# Reshaping a nanobody against a DUF3135 domain-containing protein

The target is the DUF3135 domain-containing protein from Motiliproteus.

Target sequence: MDISQKMSPRQQATLSTLIRRFNQERLPRIQAMQVRVHQGELLGEIELQYLERVIRDLRRNQAKALGNPRFEALLSKVVALYVDVTDKALENERAFRQR

Starting nanobody, numbered from its first residue: QVQLQESGGGLVEAGGSLRLSCLGSGLTDSFQIMGWFRQAPGKEREFVASIFWREGITNYADSVKGRFTISRDNAKNTVYLQMSSLKPEDTAVYYCAGAGLRTPTVWGQGTQVTVSS

The predicted pose of the binder on its target:
């Protein structure tokens, strides 16, 4: 991390608000999806579109949040959740079709 | 169609180093994120490291920060995981994964890493 990448106070406040809203609203929703798919539930198109929007939004913000430890921890958690949820949902879909 | 193939695993003494490679074949340019996960016997698969394919920005699990480095070679369609200061608790099957928008995550078949004390 070098000095040229430091954020202004206004930019820092905007990022902090984004991270807080994400932790309060989006992360619990994805974690609830995780619980549901591990119980054998299927995900619909709306849930899949939501997951795609979450990843897209994090990608858009990553360049300006470079080196911020709170954003990096959030991104790591969300990438892991995204992979787990979509993999399990696909597994459930295959199992359901074979019934 | 899209396939990922890991290589570079093996047996290494604690404190040693290994470099894992993940070679993509097929239409891998649709991935947004590539990464490494690992699974030890009797444990759930856990995140190790990821890289946004176009931006090159990396993420690491806390347990490997400062010891592991993920990198990519776009010309060879390859992602690497350089592992240093290896510990017995790093013993696991390591999987490469590629994730994109509206596409299923693609997984490699895994490569065993065993760290002896």
């Amino acid at each position: 991390m070098d000095i040229s990448q430091k954020m202004s106070p206004r930019q820092q406040a905007t990022l902090s608000t984004l991270i807080r809203r994400f932790n309060q609203e989006r992360l619990p929703r994805i974690q609830a999806m995780q619980v549901r798919v591990h119980q054998g539930e299927l995900l619909g198109e709306i849930e899949l579109q939501y997951l795609e929007r979450v990843i897209r939004d994090l990608r858009r913000n990553q360049a300006k949040a470079l080196g911020n430890p709170r954003f990096e921890a959030l991104l790591s958690k969300v990438v892991a959740l995204y992979v787990d949820v979509t993999d399990k949902a696909l597994e459930n879909e295959r199992a359901f079709r074979q019934r | 169609q899209v396939q990922l193939q890991e290589s570079g695993g093996g047996l290494v003494e604690a404190g040693g180093s290994l470099r894992l490679s993940c070679l993509g074949s097929g239409l891998t340019d649709s991935f947004q994120i590539m990464g490494w996960f690992r699974q030890a016997p009797g444990k759930e698969r856990e995140f190790v490291a990821s890289i946004f394919w176009r931006e090159g920005i990396t993420n690491y699990a806390d347990s490997v920060k400062g010891r592991f480095t993920i990198s990519r070679d776009n010309a060879k369609n390859t992602v690497y995981l350089q592992m240093s200061s290896l510990k017995p608790e790093d013993t696991a099957v390591y999987y490469c994964a590629g994730a994109g928008l509206r596409t299923p995550t693609v997984w490699g078949q895994g490569t065993q890493v065993t760290v002896s004390s």

Nothing described here was made or tested in a laboratory; the structures and the effects on binding are all computed predictions.

## 1. Phenylalanine 52 to tyrosine, isoleucine 57 to lysine

The first mutant changed two residues of the CDR2 loop: phenylalanine 52 to tyrosine and isoleucine 57 to lysine. Together the mutations were predicted to be severely harmful, so the parent sequence stayed as it was. In the parent, Phe52 packed against the target's Arg59, Gln62 and Leu75, while Ile57 lay against Gln62. For the mutant, the model found no binding arrangement it could trust, so no new contacts can be read. One plausible factor is that lysine put a positive charge into a region that already holds the target's Arg59.

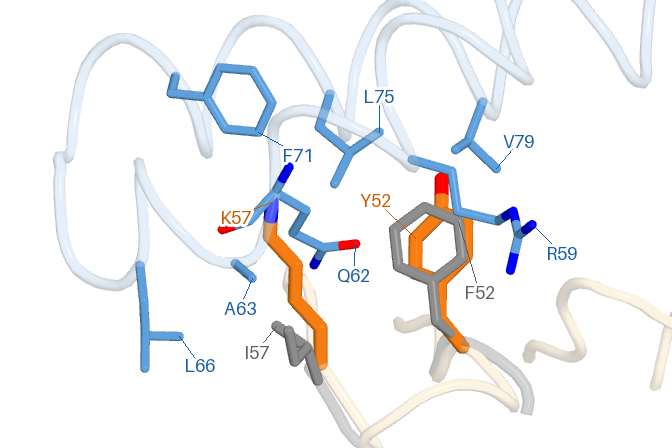
Close-up of phenylalanine 52 to tyrosine and isoleucine 57 to lysine near target residues Arg59, Gln62 and Leu75, with the old side chains gray, the new ones orange, the target's residues blue, and the mutant laid onto the parent's pose. In every panel, a dashed line is a polar contact in that particular model; a bond that most other predictions lack is treated as absent in the text.

## 2. Glycine 100 to serine, arginine 102 to aspartate

This mutant altered the CDR3 loop, taking glycine 100 to serine and arginine 102 to aspartate. The pair was computed to be unfavorable, and neither mutation was kept. In the parent, the backbone of Gly100 hydrogen bonded to the target's Tyr82. Arg102 formed salt bridges with Glu45 and Glu52, and its backbone also hydrogen bonded to Glu52. The mutant again gave no trustworthy pose. Aspartate reverses the charge of arginine, so repulsion from the two target glutamates probably contributed, though the serine's share is unknown.

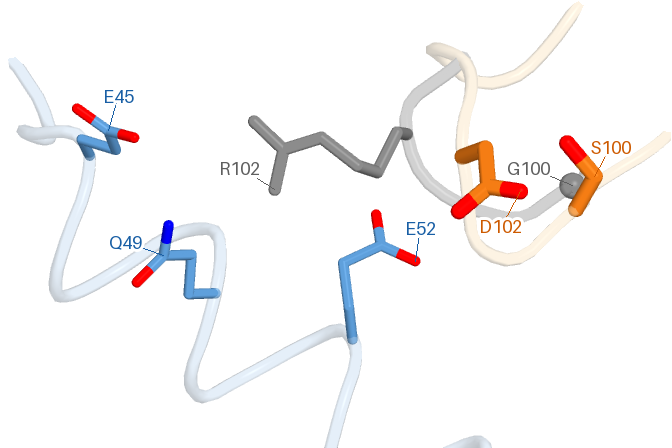
Close-up of glycine 100 to serine and arginine 102 to aspartate near target residues Glu45, Gln49 and Glu52.

## 3. Glutamate 55 to aspartate, proline 104 to glycine

Here glutamate 55 in CDR2 became aspartate, and proline 104 in CDR3 became glycine. The combination was predicted to improve binding by a wide margin, and both mutations passed into the parent sequence. Asp55 kept the salt bridge that Glu55 had made with the target's Arg59. Gly104 gave up the proline's packing on Leu90, leaving only slight contact with Thr86 and Leu90.

Elsewhere, Ile33 gained contact with Tyr82, and Phe52 with Ile55 and Val79. The backbone hydrogen bond from Gly100 to Tyr82 disappeared, as did the salt bridge between Arg102 and Glu52. The added hydrophobic packing may have outweighed those losses, but the two mutations were not tried separately.

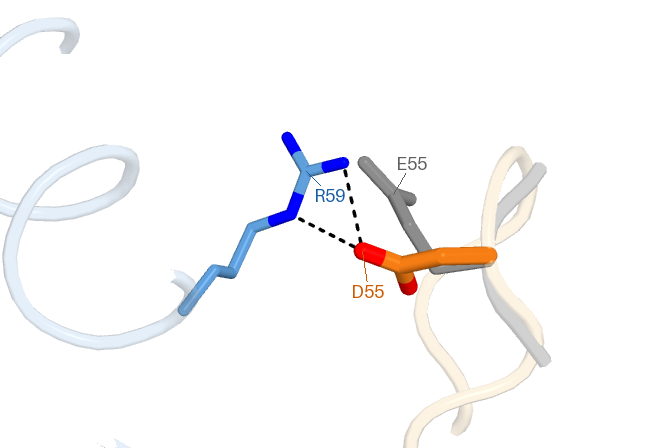
Close-up of glutamate 55 to aspartate near the target's Arg59, with the old binder laid onto the new pose.

## 4. Isoleucine 57 to glycine, alanine 99 to serine

The next mutant took isoleucine 57 in CDR2 to glycine and alanine 99 in CDR3 to serine. This pair was predicted to be helpful, a plain gain, and it was carried forward. Ile57 had packed on the target's Arg59 and Gln62; Gly57 merely grazed Gln62. Ser99 packed on Tyr82 and Val83, just as Ala99 had. Asp55 now packed on Arg59 as well as pairing with its charge, while Phe52 lost its contact with Val79. These small shifts do not clearly explain the improvement, and the share of each mutation is unknown.

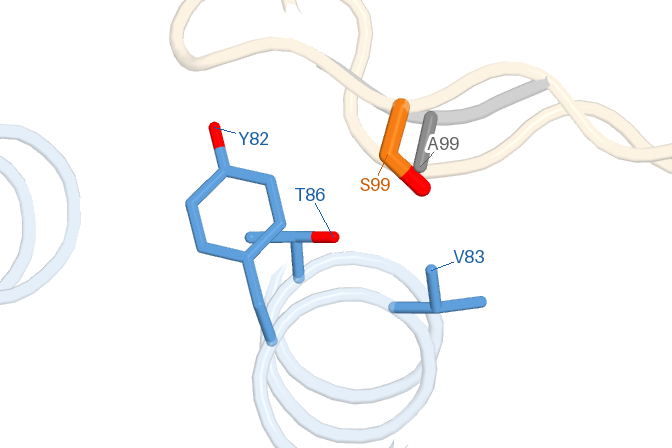
Close-up of alanine 99 to serine near target residues Tyr82, Val83 and Thr86.

## 5. Arginine 54 to asparagine, threonine 58 to glycine

Two more CDR2 residues changed here, arginine 54 to asparagine and threonine 58 to glycine. The pair was predicted to be harmless, with binding about the same, and the parent sequence was left unchanged. Arg54 had packed on the target's Arg59, whereas Asn54 held no steady contact. The backbone of Thr58 had hydrogen bonded to Gln62, which Gly58 only brushed. The backbone of neighboring Gly57 took up a hydrogen bond to Gln62, and Ser50 gained contact with Val79. That replacement hydrogen bond may be why so little was lost.

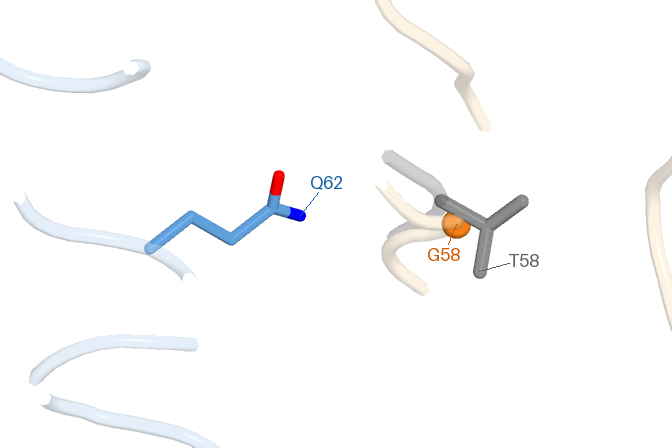
Close-up of threonine 58 to glycine near the target's Gln62.

## 6. Isoleucine 33 to tyrosine, phenylalanine 52 to tyrosine

This mutant placed tyrosine at position 33 in CDR1 and at position 52 in CDR2. It was computed to be strongly unfavorable and was dropped. Tyr33 still packed on the target's Ile55, Val79 and Tyr82, as Ile33 had. Tyr52 kept only Arg59, losing the contacts with Ile55 and Leu75 that Phe52 had made. Asp55 stopped packing on Arg59, and the salt bridge between Lys65 and the target's Glu72 was lost, though Asn59 gained contact with Ser76. Tyrosine's polar hydroxyl may suit the hydrophobic surroundings of position 52 poorly.

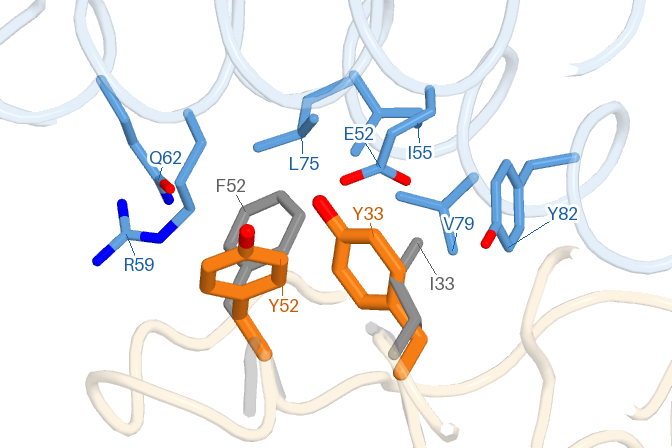
Close-up of isoleucine 33 to tyrosine and phenylalanine 52 to tyrosine near target residues Ile55, Arg59, Leu75, Val79 and Tyr82.

## 7. Serine 50 to phenylalanine, phenylalanine 52 to valine

In CDR2, serine 50 became phenylalanine while phenylalanine 52 became valine. The mutant was predicted to impair binding badly, and the parent sequence was retained. Phe50 did pack on the target's Leu75 and Val79, where Ser50 had made only light contact with Val79. Val52, however, touched Arg59 alone, without the parent's packing on Ile55 and Leu75. Phe47 also lost Val79, Asp55 stopped packing on Arg59, and Lys65 lost its salt bridge with Glu72. Asn59 gained a hydrogen bond to Glu72. Valine is much smaller than phenylalanine, which probably explains its shorter reach, and the new aromatic at position 50 did not make up for it.

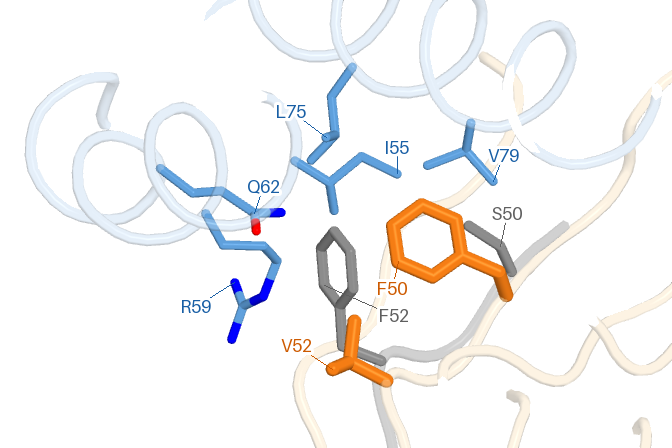
Close-up of serine 50 to phenylalanine and phenylalanine 52 to valine near target residues Ile55, Arg59, Leu75 and Val79.

## 8. Glycine 57 to proline, serine 99 to tyrosine

This mutant revisited two positions, taking glycine 57 in CDR2 to proline and serine 99 in CDR3 to tyrosine. Together these mutations were predicted to be highly damaging, and the parent sequence kept its glycine and serine. Gly57 had only brushed the target's Gln62, while Ser99 had packed on Tyr82 and Val83. No reliable pose emerged for the mutant. Tyrosine is far bulkier than serine and may not have fitted against Tyr82 and Val83, but the proline could also be to blame.

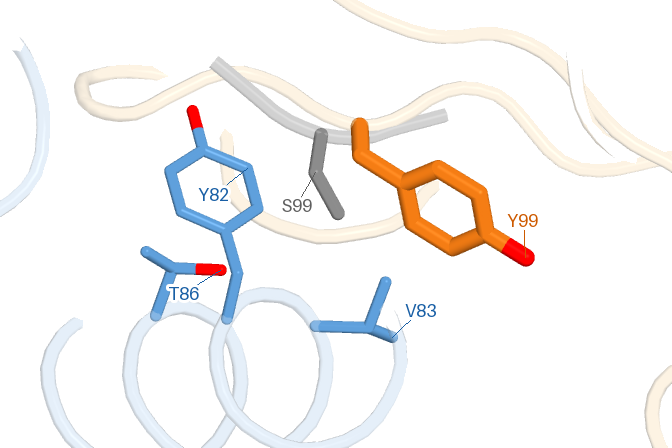
Close-up of serine 99 to tyrosine near target residues Tyr82, Val83 and Thr86.

## 9. Phenylalanine 52 to leucine, aspartate 55 to arginine

Both mutations fell in CDR2: phenylalanine 52 to leucine and aspartate 55 to arginine. The result was computed to be very unfavorable, so neither was adopted. Phe52 had packed on the target's Ile55, Arg59 and Leu75, and Asp55 had formed a salt bridge with Arg59. The model gave no dependable pose for the mutant. Arginine at position 55 would replace attraction to Arg59 with repulsion, a likely contributor, although the effect of leucine cannot be separated from it.

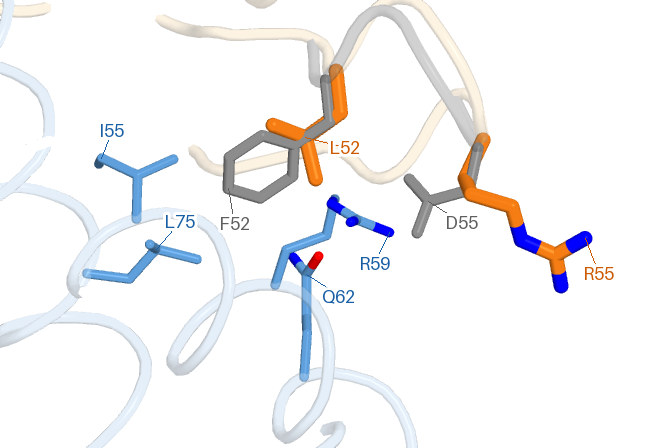
Close-up of phenylalanine 52 to leucine and aspartate 55 to arginine near target residues Ile55, Arg59, Gln62 and Leu75, with the mutant laid onto the parent's pose.

## 10. Phenylalanine 52 to arginine, glycine 104 to serine

The next mutant carried phenylalanine 52 to arginine in CDR2 and glycine 104 to serine in CDR3. It was predicted to be extremely harmful, and the parent sequence was unchanged. Phe52 had packed against the target's Ile55, Arg59 and Leu75; Gly104 had made only faint contact with Thr86 and Leu90. Once more, no credible pose was found. Arginine brings a positive charge to a spot bordered by hydrophobic residues and the target's own Arg59, which plausibly hurt, with the serine's part unresolved.

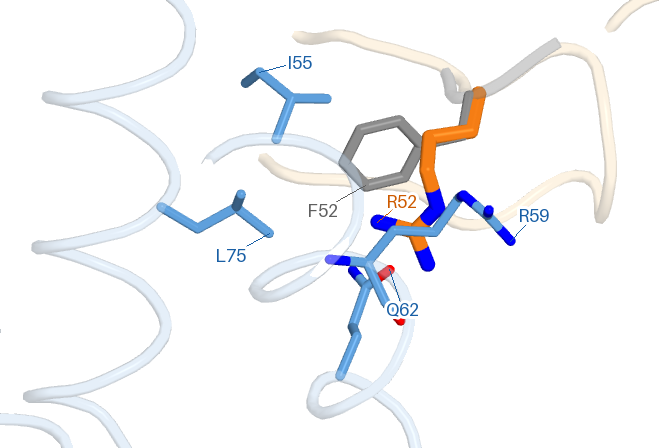
Close-up of phenylalanine 52 to arginine near target residues Ile55, Arg59, Gln62 and Leu75, with the mutant laid onto the parent's pose.

## 11. Isoleucine 33 to asparagine, phenylalanine 52 to tryptophan

Here isoleucine 33 in CDR1 became asparagine, and phenylalanine 52 in CDR2 became tryptophan. This pairing was predicted to impair binding severely and was rejected. Ile33 had packed on the target's Ile55, Val79 and Tyr82, but Asn33 only skimmed Val79 and Tyr82. Trp52 held on to Ile55 and Arg59 but lost Leu75. Also gone were Asp55's packing on Arg59, Asn59's hydrogen bond to Ser76 and Lys65's salt bridge with Glu72. Polar asparagine is probably a poor substitute for isoleucine against this largely hydrophobic patch.

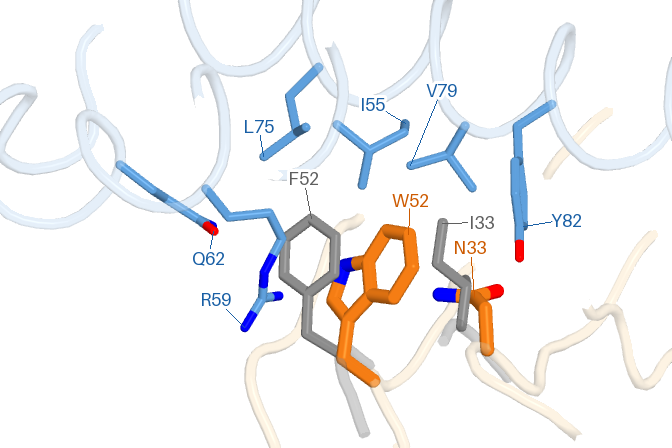
Close-up of isoleucine 33 to asparagine and phenylalanine 52 to tryptophan near target residues Ile55, Arg59, Leu75, Val79 and Tyr82.

## 12. Isoleucine 33 to tyrosine, phenylalanine 52 to tryptophan

This mutant combined isoleucine 33 to tyrosine with phenylalanine 52 to tryptophan. The two were predicted to be greatly damaging together, and the parent sequence stood. Tyr33 packed only on the target's Tyr82, without the isoleucine's contacts to Ile55 and Val79. Trp52 again kept Ile55 and Arg59 but not Leu75. Asp55 no longer packed on Arg59, Ser99 lost Val83, and the salt bridge from Lys65 to Glu72 was missing. Two larger side chains may have been too much for the space available.

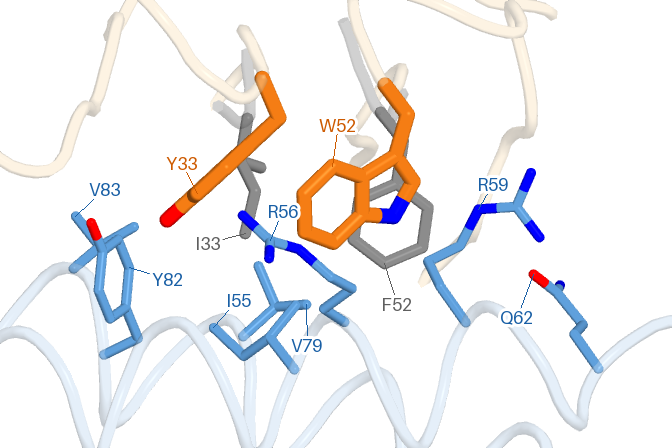
Close-up of isoleucine 33 to tyrosine and phenylalanine 52 to tryptophan near target residues Ile55, Arg59, Val79 and Tyr82.

## 13. Glutamine 32 to tryptophan, asparagine 59 to glycine

Glutamine 32 in CDR1 was changed to tryptophan, and asparagine 59 in CDR2 to glycine. The mutant was computed to be heavily unfavorable and was not kept. Gln32 had hydrogen bonded to the target's Tyr82; Trp32 instead packed on Glu52 and Ile55. Asn59 had packed on Leu75 and hydrogen bonded to Ser76, whereas Gly59 merely brushed Ser76. Asp55's packing on Arg59 was lost too. Glycine has no side chain to replace what asparagine did, which may account for part of the damage.

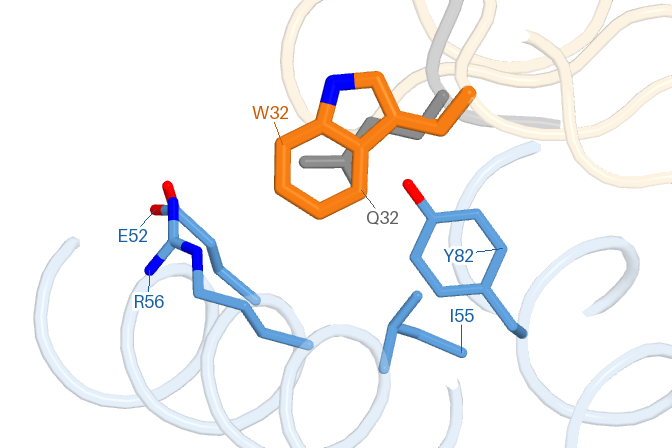
Close-up of glutamine 32 to tryptophan near target residues Glu52, Ile55, Arg56 and Tyr82.

## 14. Asparagine 59 to serine, threonine 105 to valine

This time asparagine 59 in CDR2 became serine and threonine 105 in CDR3 became valine. The pair was predicted to be very harmful, and the parent sequence was preserved. Ser59 still packed on the target's Leu75 and hydrogen bonded to Ser76. The side chain of Thr105 had hydrogen bonded to Thr86 and to the backbone of Val83 and Asp87. Val105 packed on all three residues but made none of those hydrogen bonds. Ser99 also lost Val83, and Lys65 its salt bridge with Glu72. Valine resembles threonine in size but lacks the hydroxyl, which points to the lost hydrogen bonds as a likely cause.

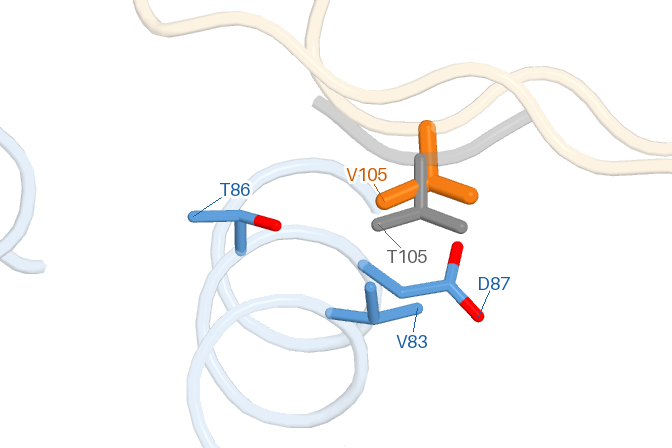
Close-up of threonine 105 to valine near target residues Val83, Thr86 and Asp87.

## 15. Isoleucine 33 to threonine, serine 50 to methionine

Isoleucine 33 in CDR1 became threonine here, and serine 50 in CDR2 became methionine. Binding was predicted to be greatly impaired, and both mutations were discarded. The modelled binder shifted on the target, and neither Thr33 nor Met50 held a steady contact. Ile33's packing on Ile55, Val79 and Tyr82 was therefore lost, along with Gln32's hydrogen bond to Tyr82, Phe47's contact with Val79 and Lys65's salt bridge with Glu72. Threonine is smaller and more polar than isoleucine, so it may anchor this patch less well, though methionine may have helped cause the shift.

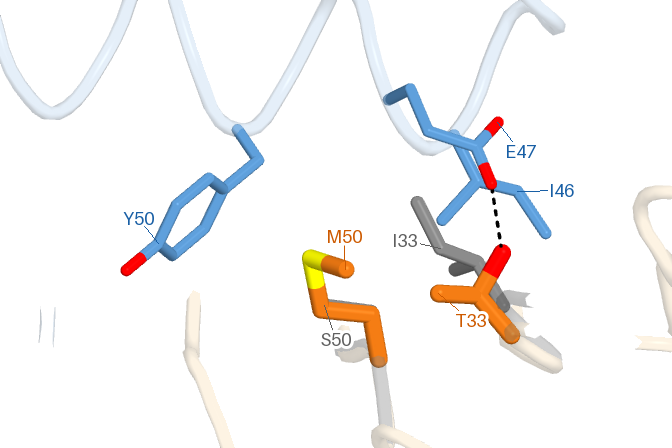
Close-up of isoleucine 33 to threonine and serine 50 to methionine near target residues Ile46, Glu47 and Tyr50, with the old binder laid onto the new pose.

## 16. Threonine 103 to aspartate, glycine 104 to serine

Two neighbors in CDR3 changed, threonine 103 to aspartate and glycine 104 to serine. The mutant was predicted to be seriously damaging, so the parent sequence remained. Both positions made only glancing contacts before and after: residue 103 moved from the target's Leu90 to Tyr82, and residue 104 kept Leu90 but lost Thr86. Gln32 exchanged its hydrogen bond to Tyr82 for one to Arg59, Arg45 gained a salt bridge with Asp87, and Asn59 gained Ser76. Ile33 lost Tyr82, and Ser99 lost Val83. These mixed changes do not explain so large a drop.

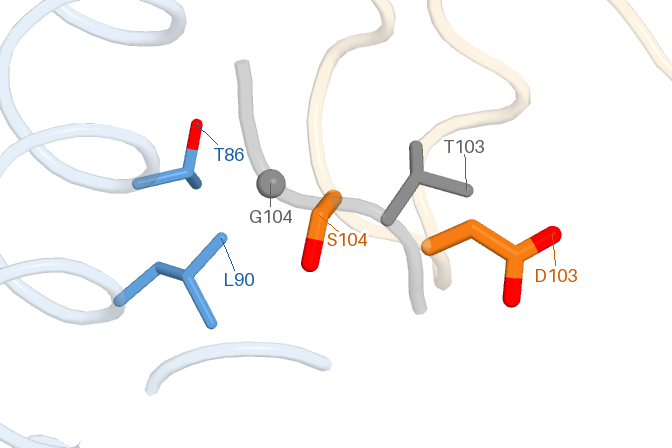
Close-up of threonine 103 to aspartate and glycine 104 to serine near target residues Thr86 and Leu90.

## 17. Asparagine 59 to aspartate, glycine 104 to alanine

This mutant took asparagine 59 in CDR2 to aspartate and glycine 104 in CDR3 to alanine. It was computed to be profoundly unfavorable, and the parent sequence was kept. The model placed the binder differently, with Asp59 in salt bridges to the target's Arg26 and Arg53 instead of near Leu75 and Ser76. Ala104 had no steady contact. The new negative charge may have favored the arginines of the other site, but alanine's influence cannot be excluded.

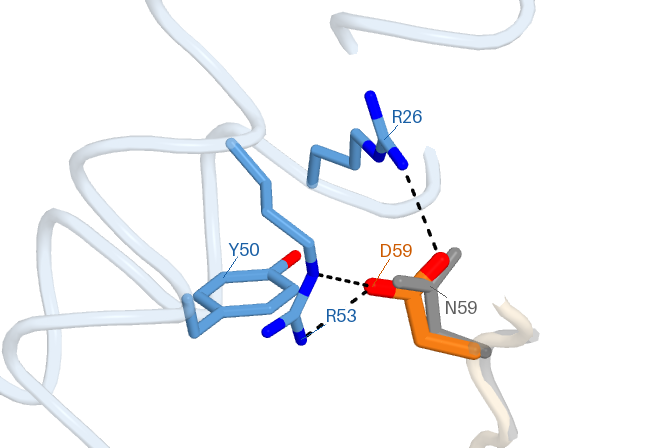
Close-up of asparagine 59 to aspartate near target residues Arg26, Tyr50 and Arg53, with the old binder laid onto the new pose.

## 18. Glutamine 32 to phenylalanine, methionine 34 to valine

Two CDR1 residues changed in this mutant, glutamine 32 to phenylalanine and methionine 34 to valine. Together they were predicted to be advantageous, a plain improvement, and both joined the parent sequence. Phe32 gave up the glutamine's hydrogen bond to the target's Tyr82 but packed on Glu52, Ile55, Arg56 and Tyr82. Residue 34 had no steady target contact before or after. Leu101 gained Gln49, while Ile33 lost Tyr82, Phe52 lost Leu75 and Asp55 stopped packing on Arg59. The broad packing of an aromatic ring probably helped, though valine's share was not isolated.

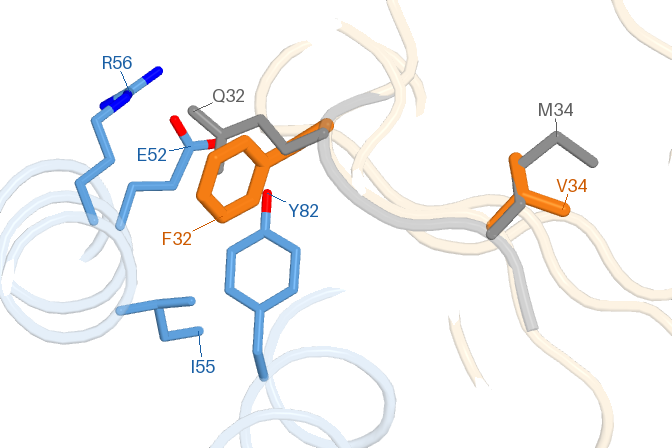
Close-up of glutamine 32 to phenylalanine and methionine 34 to valine near target residues Glu52, Ile55, Arg56 and Tyr82.

## The final design

The best design combined the mutations from trials 3, 4 and 18, and was predicted to bind far better than the starting nanobody.

Final sequence: QVQLQESGGGLVEAGGSLRLSCLGSGLTDSFFIVGWFRQAPGKEREFVASIFWRDGGTNYADSVKGRFTISRDNAKNTVYLQMSSLKPEDTAVYYCAGSGLRTGTVWGQGTQVTVSS

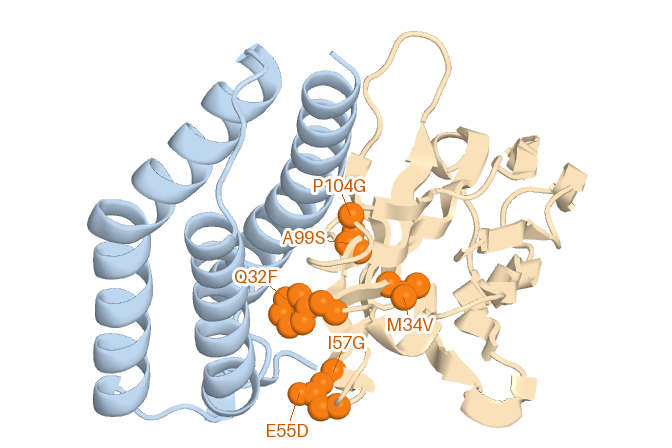
The whole final complex, with the target pale blue, the binder pale orange, and the side chains that differ from the start shown as orange spheres.

## What this target wants from a binder

The predictions favor a hydrophobic center flanked by well-placed polar groups. Position 52 should stay phenylalanine, which packs on the target's Ile55 and Arg59: tyrosine, valine, leucine, arginine and tryptophan all fared much worse, though always alongside a second mutation. Isoleucine is likewise favored at position 33, against Ile55 and Val79, over tyrosine, asparagine or threonine, with the same caveat. At position 32, phenylalanine did well beside valine 34, while tryptophan did badly beside glycine 59, so an aromatic ring alone is no guarantee.

Position 55 calls for a negative charge to pair with Arg59, and arginine there is best avoided. Asparagine 59, which hydrogen bonds to Glu72 and Ser76, and threonine 105, which hydrogen bonds to Thr86 and to the backbone of Val83 and Asp87, are both worth keeping. The case for asparagine is less certain, since serine kept similar contacts in a mutant that also lost threonine 105.

Small residues are favored at positions 57, 99 and 104: glycine, serine and glycine. Lysine or proline at 57, tyrosine at 99, and serine or alanine at 104 all appeared in poor mutants, but never alone. Positions 54 and 58 look more forgiving. The clearest things to avoid are positive charge near Arg59 and the loss of hydrophobic packing around Ile55.